Student: The target is a bacterial J domain-containing protein, with this sequence: MTSSRDYYGILGLKESASFEDIKKRFRQLALKYHPDRNPGDPISEEMFKLVAEAYHVLSDQERRRLYDHKGHEGLKERGYRGFKRTADVLRTFSSEFFDFLGIAGTGSQRHPSRGADLCF

The starting binder is a nanobody: QVQLVESGGGLVQAGGSLRLSCAASGFTFGIVIMHWYRQAPGKEREWVAAIFLINGRTHYADSVKGRFTISRDNAKNTVYLQMNSLKPEDTAVYYCNVLRVTEDGNEEDYWGQGTQVTVSS

Modelled complex:
């Protein structure tokens, strides 16, 4: 039987964790297991997808409430699926990864190439 | 704080089978991956297989694919390595290892003491 706390365990967090704690831990672990830093490593790819799955559930108020109450079975009943590919993670969290990697500080192409008006 | 106990090693003829067990106890929260490694005399420790505890996904070294199967008992904190079609080159001390994510978001490895597998020709 899968533990109802395993998403918290993957992120090393308690069930009382704030959304800020969850985001900070996601940044830490997702950068460590990022496919650019771990090319061709299936263990790291699986870890990357699991870290992202944990974040995807725990950072959304409704998914988190459902998970805390009914665990993985509750998510499955609502049709929730994790990520099949690392590309799906990168697409889903593209703005977070821009912030995490500091790319926005180099003159982001999404905004005029100037300093302080580059959001991030 | 995590304690790992391997068992099931022994002497077996080439072509035979063994099943190794690794039981985890103590503080097991945050364990994400359980691995088997092995080390033959005079060689570097090498990775053999892994299982992710949340989803049961498995991964294998090329040298053991099709012959070894890692599995888990969901009712227990126990992982198994079923070893079939054993060859003399599989002779080694087999180690269980777990990866745990700590409260700081760091990762710690814990190792068992190992179990000897000897495959005679």
């Amino acid at each position: 039987m899968t533990s109802s706390r395993d998403y918290y365990g993957i992120l090393g967090l308690k069930e009382s964790a704030s959304f800020e704690d969850i985001k900070k831990r996601f940044r830490q672990l997702a950068l460590k297991y990022h496919p650019d830093r771990n090319p061709g490593d299936p263990i790291s790819e699986e870890m990357f997808k699991l870290v992202a799955e944990a974040y995807h559930v725990l950072s959304d108020q409704e998914r988190r409430r459902l998970y805390d109450h009914k665990g993985h079975e509750g998510l499955k009943e609502r049709g929730y699926r994790g990520f099949k590919r690392t590309a799906d993670v990168l697409r889903t969290f593209s703005s977070e990864f821009f912030d995490f990697l500091g790319i926005a500080g180099t003159g982001s192409q999404r905004h005029p190439s100037r300093g302080a008006d580059l959001c991030f | 704080q995590v304690q790992l106990v391997e068992s099931g090693g022994g002497l077996v003829q080439a072509g035979g089978s063994l099943r190794l067990s690794c039981a985890a106890s103590g503080f097991t929260f945050g364990i994400v991956i359980m691995h088997w490694y092995r080390q033959a005399p005079g060689k570097e420790r090498e990775w053999v297989a892994a299982i992710f505890l949340i989803n049961g996904r498995t991964h294998y070294a090329d040298s053991v694919k099709g012959r070894f199967t890692i599995s888990r008992d969901n009712a227990k904190n126990t992982v198994y390595l079923q070893m079939n079609s054993l060859k003399p080159e599989d002779t080694a001390v087999y180690y269980c290892n777990v990866l745990r994510v700590t409260e700081d978001g760091n990762e710690e490895d814990y190792w068992g003491q190992g179990t000897q597998v000897t495959v005679s020709s």

Where on the target does it sit?

Tutor: On a mostly helical surface, where the target's hydrophobic Ile10, Ile43, Met47 and Leu50 lie alongside its more polar Arg25, Gln28, Lys32, Tyr33 and Glu46. Numbering is sequential along each chain, with no antibody scheme. All the structures and binding effects here are computed predictions, not measurements.

Student: What happens with p.Phe29Gln, p.Gly30Arg and p.Phe52Val together in the binder?

Tutor: Predicted affinity is far lower, so the starting design remains the running best. Binder Phe29 in CDR1 originally rests against target Arg5, Tyr8 and Gly9, with binder Gly30 grazing that glycine. Phe52 in CDR2 covers target Ile43, Glu46, Met47 and Leu50. The new design cannot be placed reliably, so its contacts are unknown. Removing two aromatic rings plausibly costs buried surface, but no single swap can be blamed.

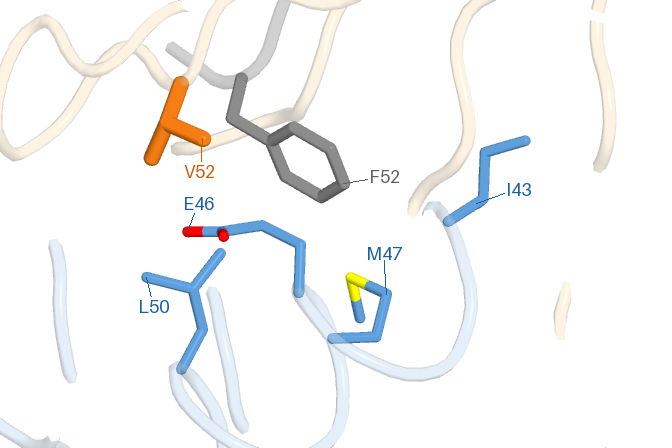
The p.Phe52Val swap, with the old side chain gray, the new one orange, and target Ile43, Glu46, Met47 and Leu50 blue. In every panel, a dashed line is a polar contact in that particular model; the discussion ignores those that don't recur across predictions.

Student: How about p.Val101Ile in CDR3?

Tutor: It outperforms the start in silico and becomes the running best. Valine contacts target Ile10 and Gly12. Isoleucine keeps only Ile10, while binder Ile33 gains contact with target Met47. The extra carbon may settle the binder differently against this hydrophobic patch.

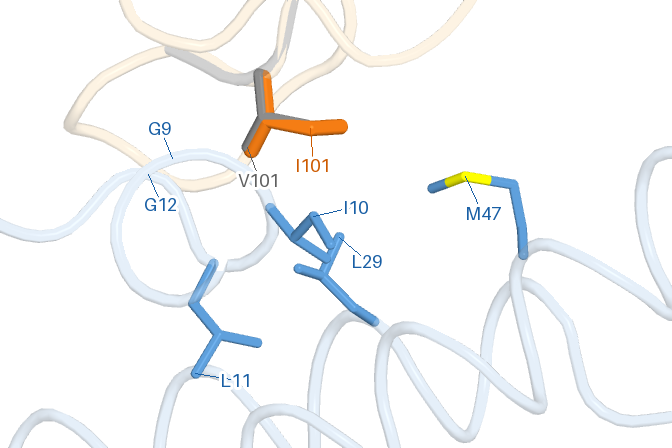
The p.Val101Ile swap among target Ile10, Leu11, Gly12, Leu29 and Met47.

Student: And p.Leu99Phe, also in CDR3?

Tutor: Predicted affinity is higher, and the swap is carried forward. Leucine only brushes target Tyr33, and phenylalanine brushes both Tyr33 and Met47. Elsewhere, the binder's framework Trp47 meets target Ile43, binder Glu103 meets target Lys14, and binder Gly105 forms a backbone hydrogen bond with target Gly12. Some contacts with target Tyr8 and Ile10 disappear. Since the ring touches so little, its benefit may be indirect.

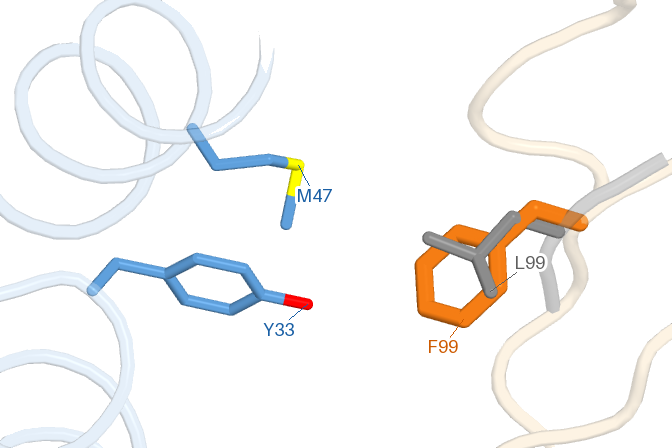
The p.Leu99Phe swap beside target Tyr33 and Met47.

Student: What does p.Phe29Tyr do in CDR1?

Tutor: Predicted affinity is about level with the running best, so phenylalanine stays. It contacts target Arg5 and Gly9, whereas tyrosine retains only Arg5. The added hydroxyl finds no evident hydrogen-bond partner.

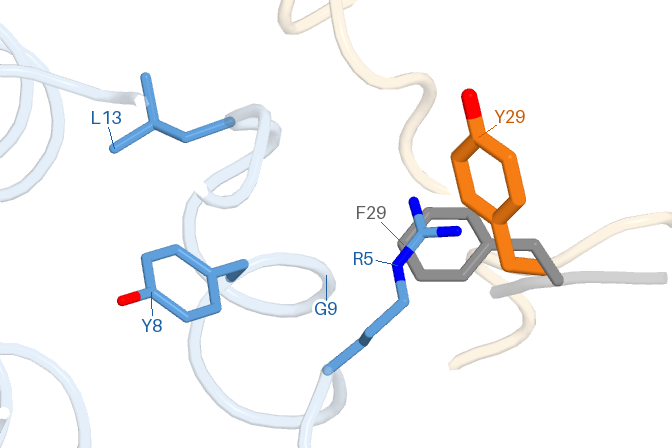
The p.Phe29Tyr swap near target Arg5, Tyr8, Gly9 and Leu13.

Student: What about p.Arg100Lys, p.Glu103Tyr and p.Glu108Leu in CDR3?

Tutor: That design underperforms in silico and is dropped. Binder positions 100 and 108 have no lasting target contact before or after. Binder Glu103 forms a salt bridge with target Arg5 and touches Lys14, while tyrosine lies against target Leu13 and Lys14. Binder Glu107 gains contacts with target Lys32 and Tyr33, but the backbone bond to target Gly12 goes. Losing the charge pair may contribute, though the swaps are not separated.

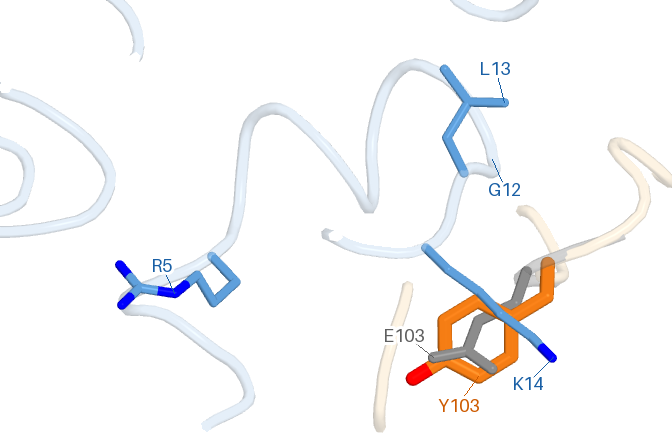
The p.Glu103Tyr swap with target Arg5, Gly12, Leu13 and Lys14.

Student: How does p.Val32Ile in CDR1 fare with p.Thr102Gly and p.Asp109His in CDR3?

Tutor: Predicted affinity is higher, and all three join the running best. Binder residue 32 contacts target Ile10 and Met47 either way, binder residue 102 still only skims the surface, and 109 makes no steady contact. However, binder Phe99 now presses against target Met47, and binder Ile101 reaches target Leu11 and Leu29. The contact with target Lys14 and the backbone bond to target Gly12 are lost. Glycine's flexibility might help the loop seat its hydrophobic residues, but the credit belongs to the group.

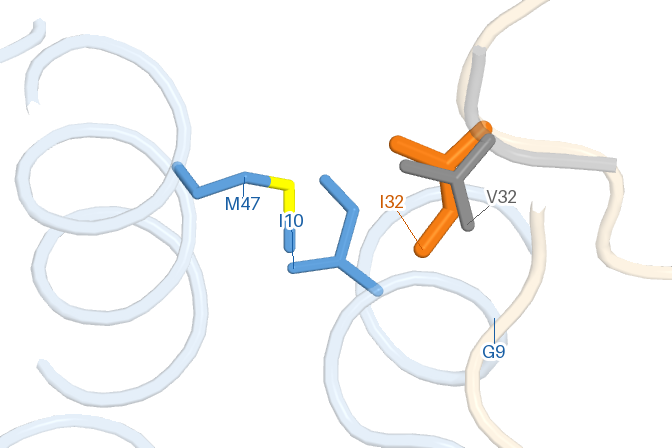
The p.Val32Ile swap beside target Gly9, Ile10 and Met47.

Student: What if that glycine then changes, with p.Gly102Trp?

Tutor: The design underperforms in silico, so glycine stays. Glycine lightly touches target Gly12 and Arg25, and tryptophan, despite its size, merely grazes Gly12. Contact with target Lys14 returns, but binder Ile32 loses target Met47, and binder Ile101 loses target Leu11 and Met47. The swap seems to unsettle the nearby hydrophobic packing.

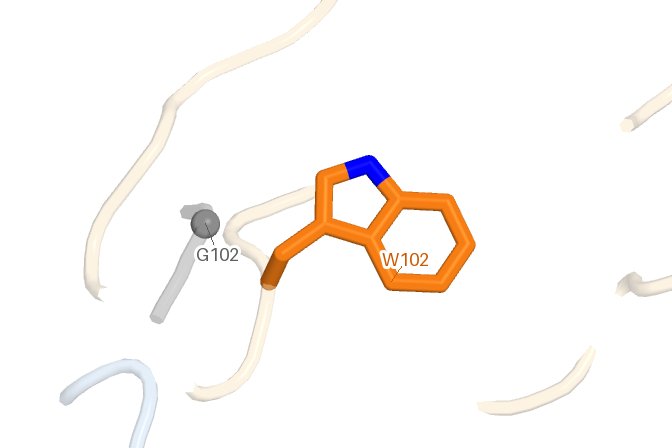
The p.Gly102Trp swap, with no target residue near enough to be drawn.

Student: And p.Glu103Trp, p.Gly105Tyr and p.Glu107Trp in CDR3?

Tutor: Predicted affinity is much lower, and none is kept. Binder Trp103 retains the backbone hydrogen bond to target Arg25 and adds contact with Leu13 and Lys14. Binder Tyr105 and Trp107 spread over target Arg25, Gln28, Leu29 and Lys32, but their predecessors' hydrogen bonds to target Gln28 and Tyr33 vanish. Other contacts with target Arg5, Leu11 and Met47 also go. The added aromatic surface apparently cannot repay those losses.

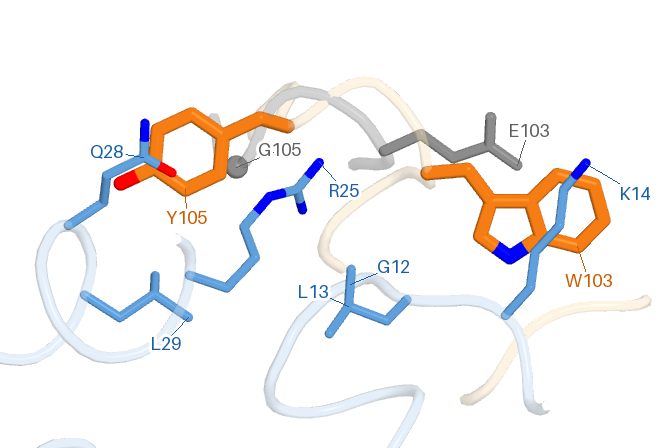
The p.Gly105Tyr and p.Glu103Trp swaps near target Leu13, Lys14, Arg25, Gln28 and Leu29.

Student: What comes of p.Asn55Pro in CDR2?

Tutor: It roughly ties the running best in silico and is not adopted. Asparagine hydrogen-bonds to target Glu46, which proline hardly reaches. Binder Arg57 gains packing against that glutamate, while binder Ile54 loses target Tyr7 and Leu50. The hydrogen bond looks dispensable, though the contacts do not explain why these losses cost so little.

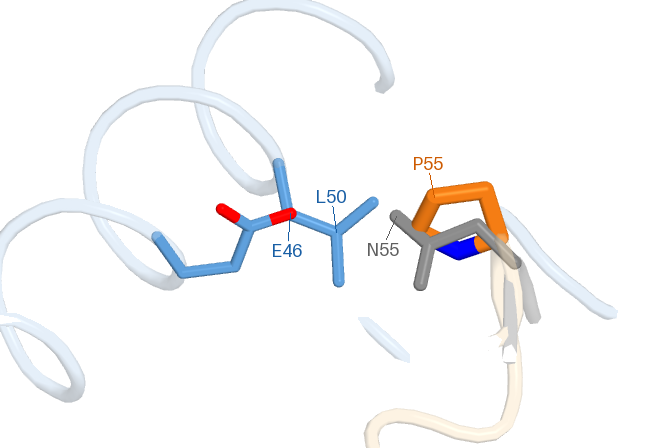
The p.Asn55Pro swap beside target Glu46 and Leu50.

Student: How about p.Phe52Met in the same loop?

Tutor: Predicted affinity is lower, so phenylalanine remains. Its ring spans target Ile43, Glu46, Met47 and Leu50, while methionine holds only Glu46. Binder His59 gains a hydrogen bond to that glutamate as binder Asn55 loses one. Methionine is hydrophobic too, which suggests that the ring's broad, rigid shape matters.

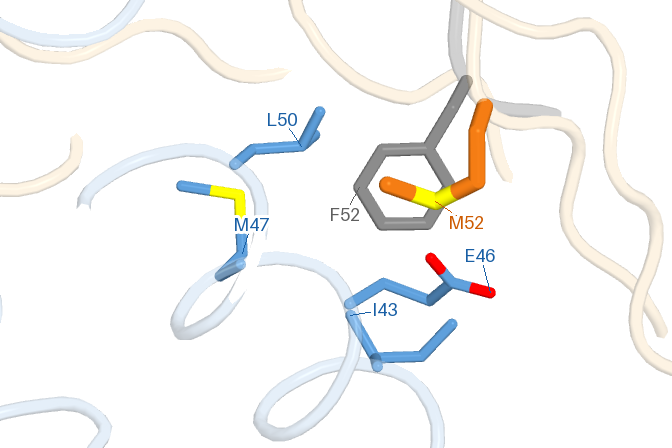
The p.Phe52Met swap facing target Ile43, Glu46, Met47 and Leu50.

Student: What about p.Ile33Val in CDR1, with p.Gly105Lys and p.Glu107Leu in CDR3?

Tutor: This design underperforms by a wide margin in silico and is set aside. The shorter valine loses target Met47. Lysine trades glycine's backbone bond to target Gln28 for contact with target Arg25, a like charge. Leucine still touches target Lys32, but its side chain cannot hydrogen-bond to Tyr33. Binder Ile101 also loses target Leu11 and Met47, so the penalty may have several sources.

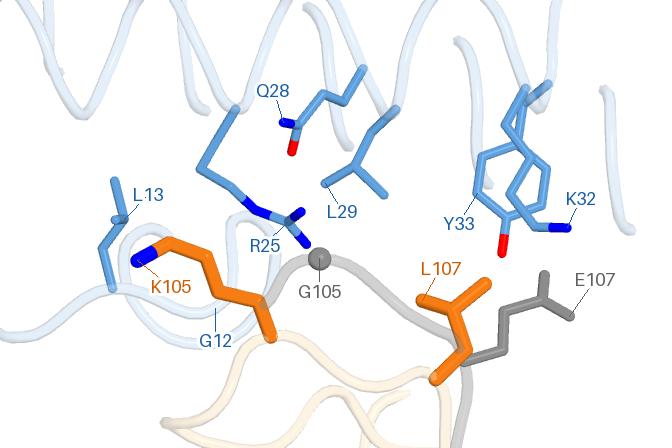
The p.Gly105Lys and p.Glu107Leu swaps near target Arg25, Gln28, Leu29, Lys32 and Tyr33.

Student: And p.Gly102Arg in CDR3?

Tutor: Predicted affinity is lower, and the running best stands. Like glycine, arginine only skims target Gly12 and Arg25. Binder His35 gains target Ile43, but binder Ile101 loses target Met47, as it does with tryptophan next door. Two chemically different large residues share that effect, suggesting that this position benefits from being small or flexible.

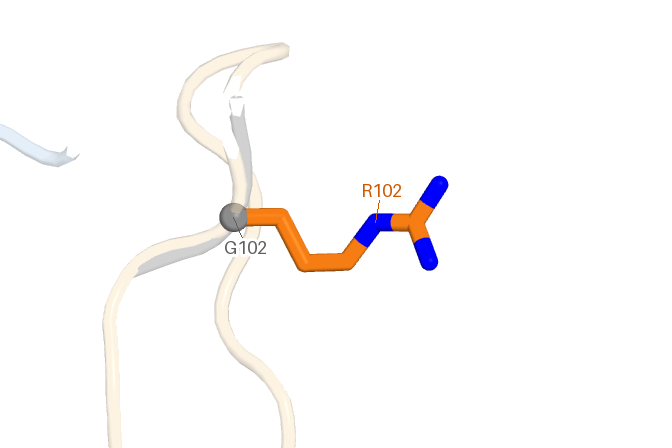
The p.Gly102Arg swap, with no target residue within drawing distance.

Student: What does p.Gly105Tyr do alone?

Tutor: It underperforms in silico, so glycine is retained. Tyrosine leans on target Arg25 and gives up the backbone bond to Gln28. Binder Glu103 loses its backbone bond to target Arg25, and binder Ile101 loses target Leu11 and Met47. Glycine probably lets this stretch of CDR3 approach the helix closely.

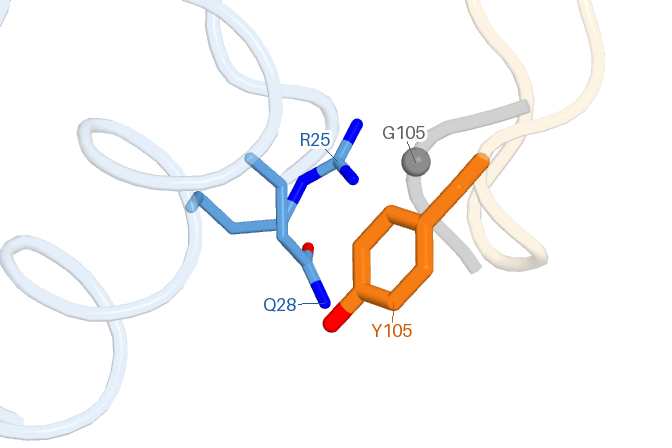
The p.Gly105Tyr swap beside target Arg25 and Gln28.

Student: How does p.Ala50Val in CDR2 compare?

Tutor: Its predicted affinity is lower, and alanine stays. Valine makes fuller contact with target Ile43, which alanine only brushes. Yet binder His59 loses that same residue, and binder Phe29 loses target Arg5. The branched side chain may crowd an already occupied spot.

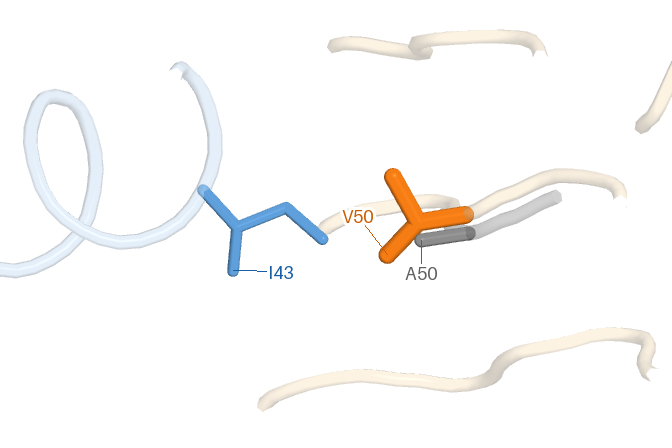
The p.Ala50Val swap next to target Ile43.

Student: What about combining p.Ile33Val, p.Phe99Leu and p.Gly105Thr?

Tutor: The combination underperforms the running best in silico and is not kept. Valine in CDR1 loosens contact with target Met47, while leucine in CDR3 maintains it. Threonine touches target Arg25, Gln28 and Leu29, but binder positions 104 and 105 both lose their backbone bonds to target Gln28. That fits the other replacements of binder Gly105, without isolating threonine as the cause.

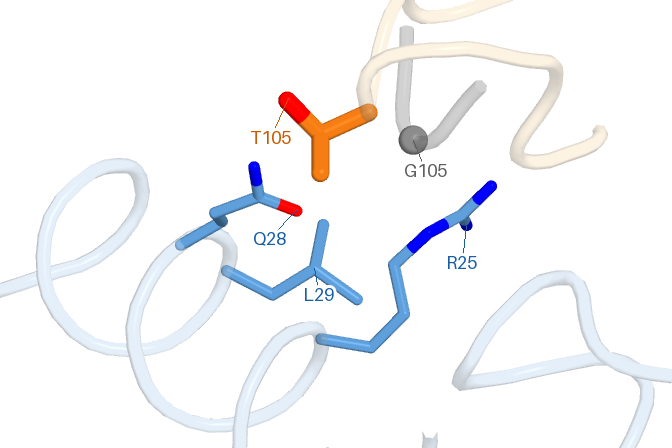
The p.Gly105Thr swap with target Arg25, Gln28 and Leu29.

Student: And p.His59Met in CDR2?

Tutor: Predicted affinity is essentially unchanged, so histidine remains. Methionine keeps histidine's contacts with target Pro42 and Ile43 and adds Glu46. Binder Arg57 also settles against target Glu46, and binder Lys76 meets target Met1. More contacts need not mean stronger predicted binding.

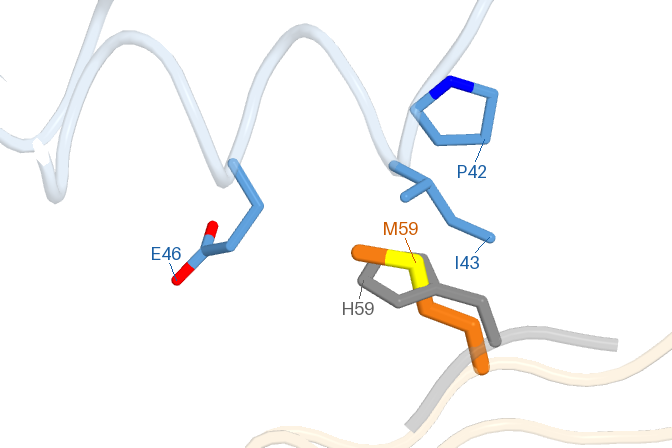
The p.His59Met swap beside target Pro42, Ile43 and Glu46.

Student: What happens with p.Asn106Tyr in CDR3?

Tutor: It performs about equally in silico and is not carried forward. Both residues make only glancing contact with target Gln28, so the ring seems to have little to engage.

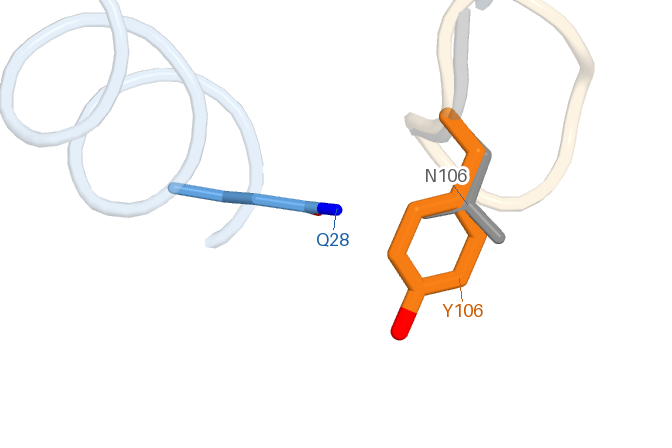
The p.Asn106Tyr swap near target Gln28.

Student: Which design is best overall?

Tutor: The one carrying p.Val32Ile, p.Leu99Phe, p.Val101Ile, p.Thr102Gly and p.Asp109His. It far outperforms the start in silico, and its interface is modelled with confidence. Its sequence is: QVQLVESGGGLVQAGGSLRLSCAASGFTFGIIIMHWYRQAPGKEREWVAAIFLINGRTHYADSVKGRFTISRDNAKNTVYLQMNSLKPEDTAVYYCNVFRIGEDGNEEHYWGQGTQVTVSS

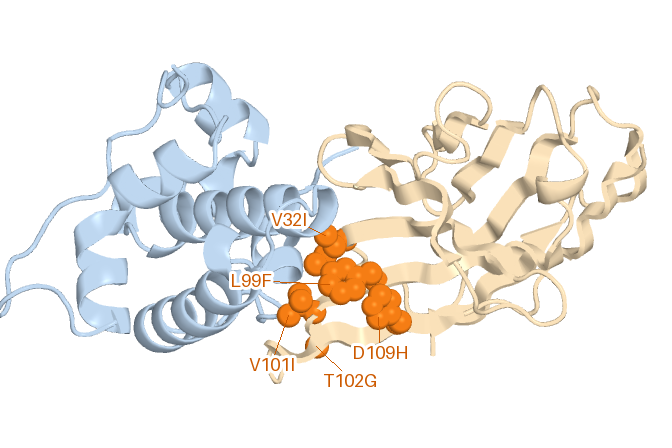
The whole final complex, with the target pale blue, the binder pale orange and side chains that differ from the start as orange spheres.

Student: So what does this target want from a binder?

Tutor: The predictions favor hydrophobic side chains around target Met47, supplied by binder Ile32, Ile33, Phe52, Phe99 and Ile101. Binder position 52 does best with its aromatic ring, and binder Ile101 also reaches target Leu11 and Leu29. Binder Ile54 extends this cover to target Tyr7, Ile10 and Leu50, while binder Trp47 and His59 meet target Ile43.

They also favor polar contacts from CDR3: backbone hydrogen bonds linking binder positions 103 to 105 with target Arg25 and Gln28, and probably glutamate at binder 107 for target Lys32 and Tyr33, though it is never swapped alone. Binder Asn55 and Arg57 engage target Glu46.

Within the binder, the predictions favor keeping Ala50 small and retaining glycine at 102 and 105, while positions 29, 55, 59 and 106 each tolerate a swap without gain. The swaps to avoid are those that remove the ring at 52, or add bulk at the expense of CDR3's hydrogen bonds and hydrophobic packing.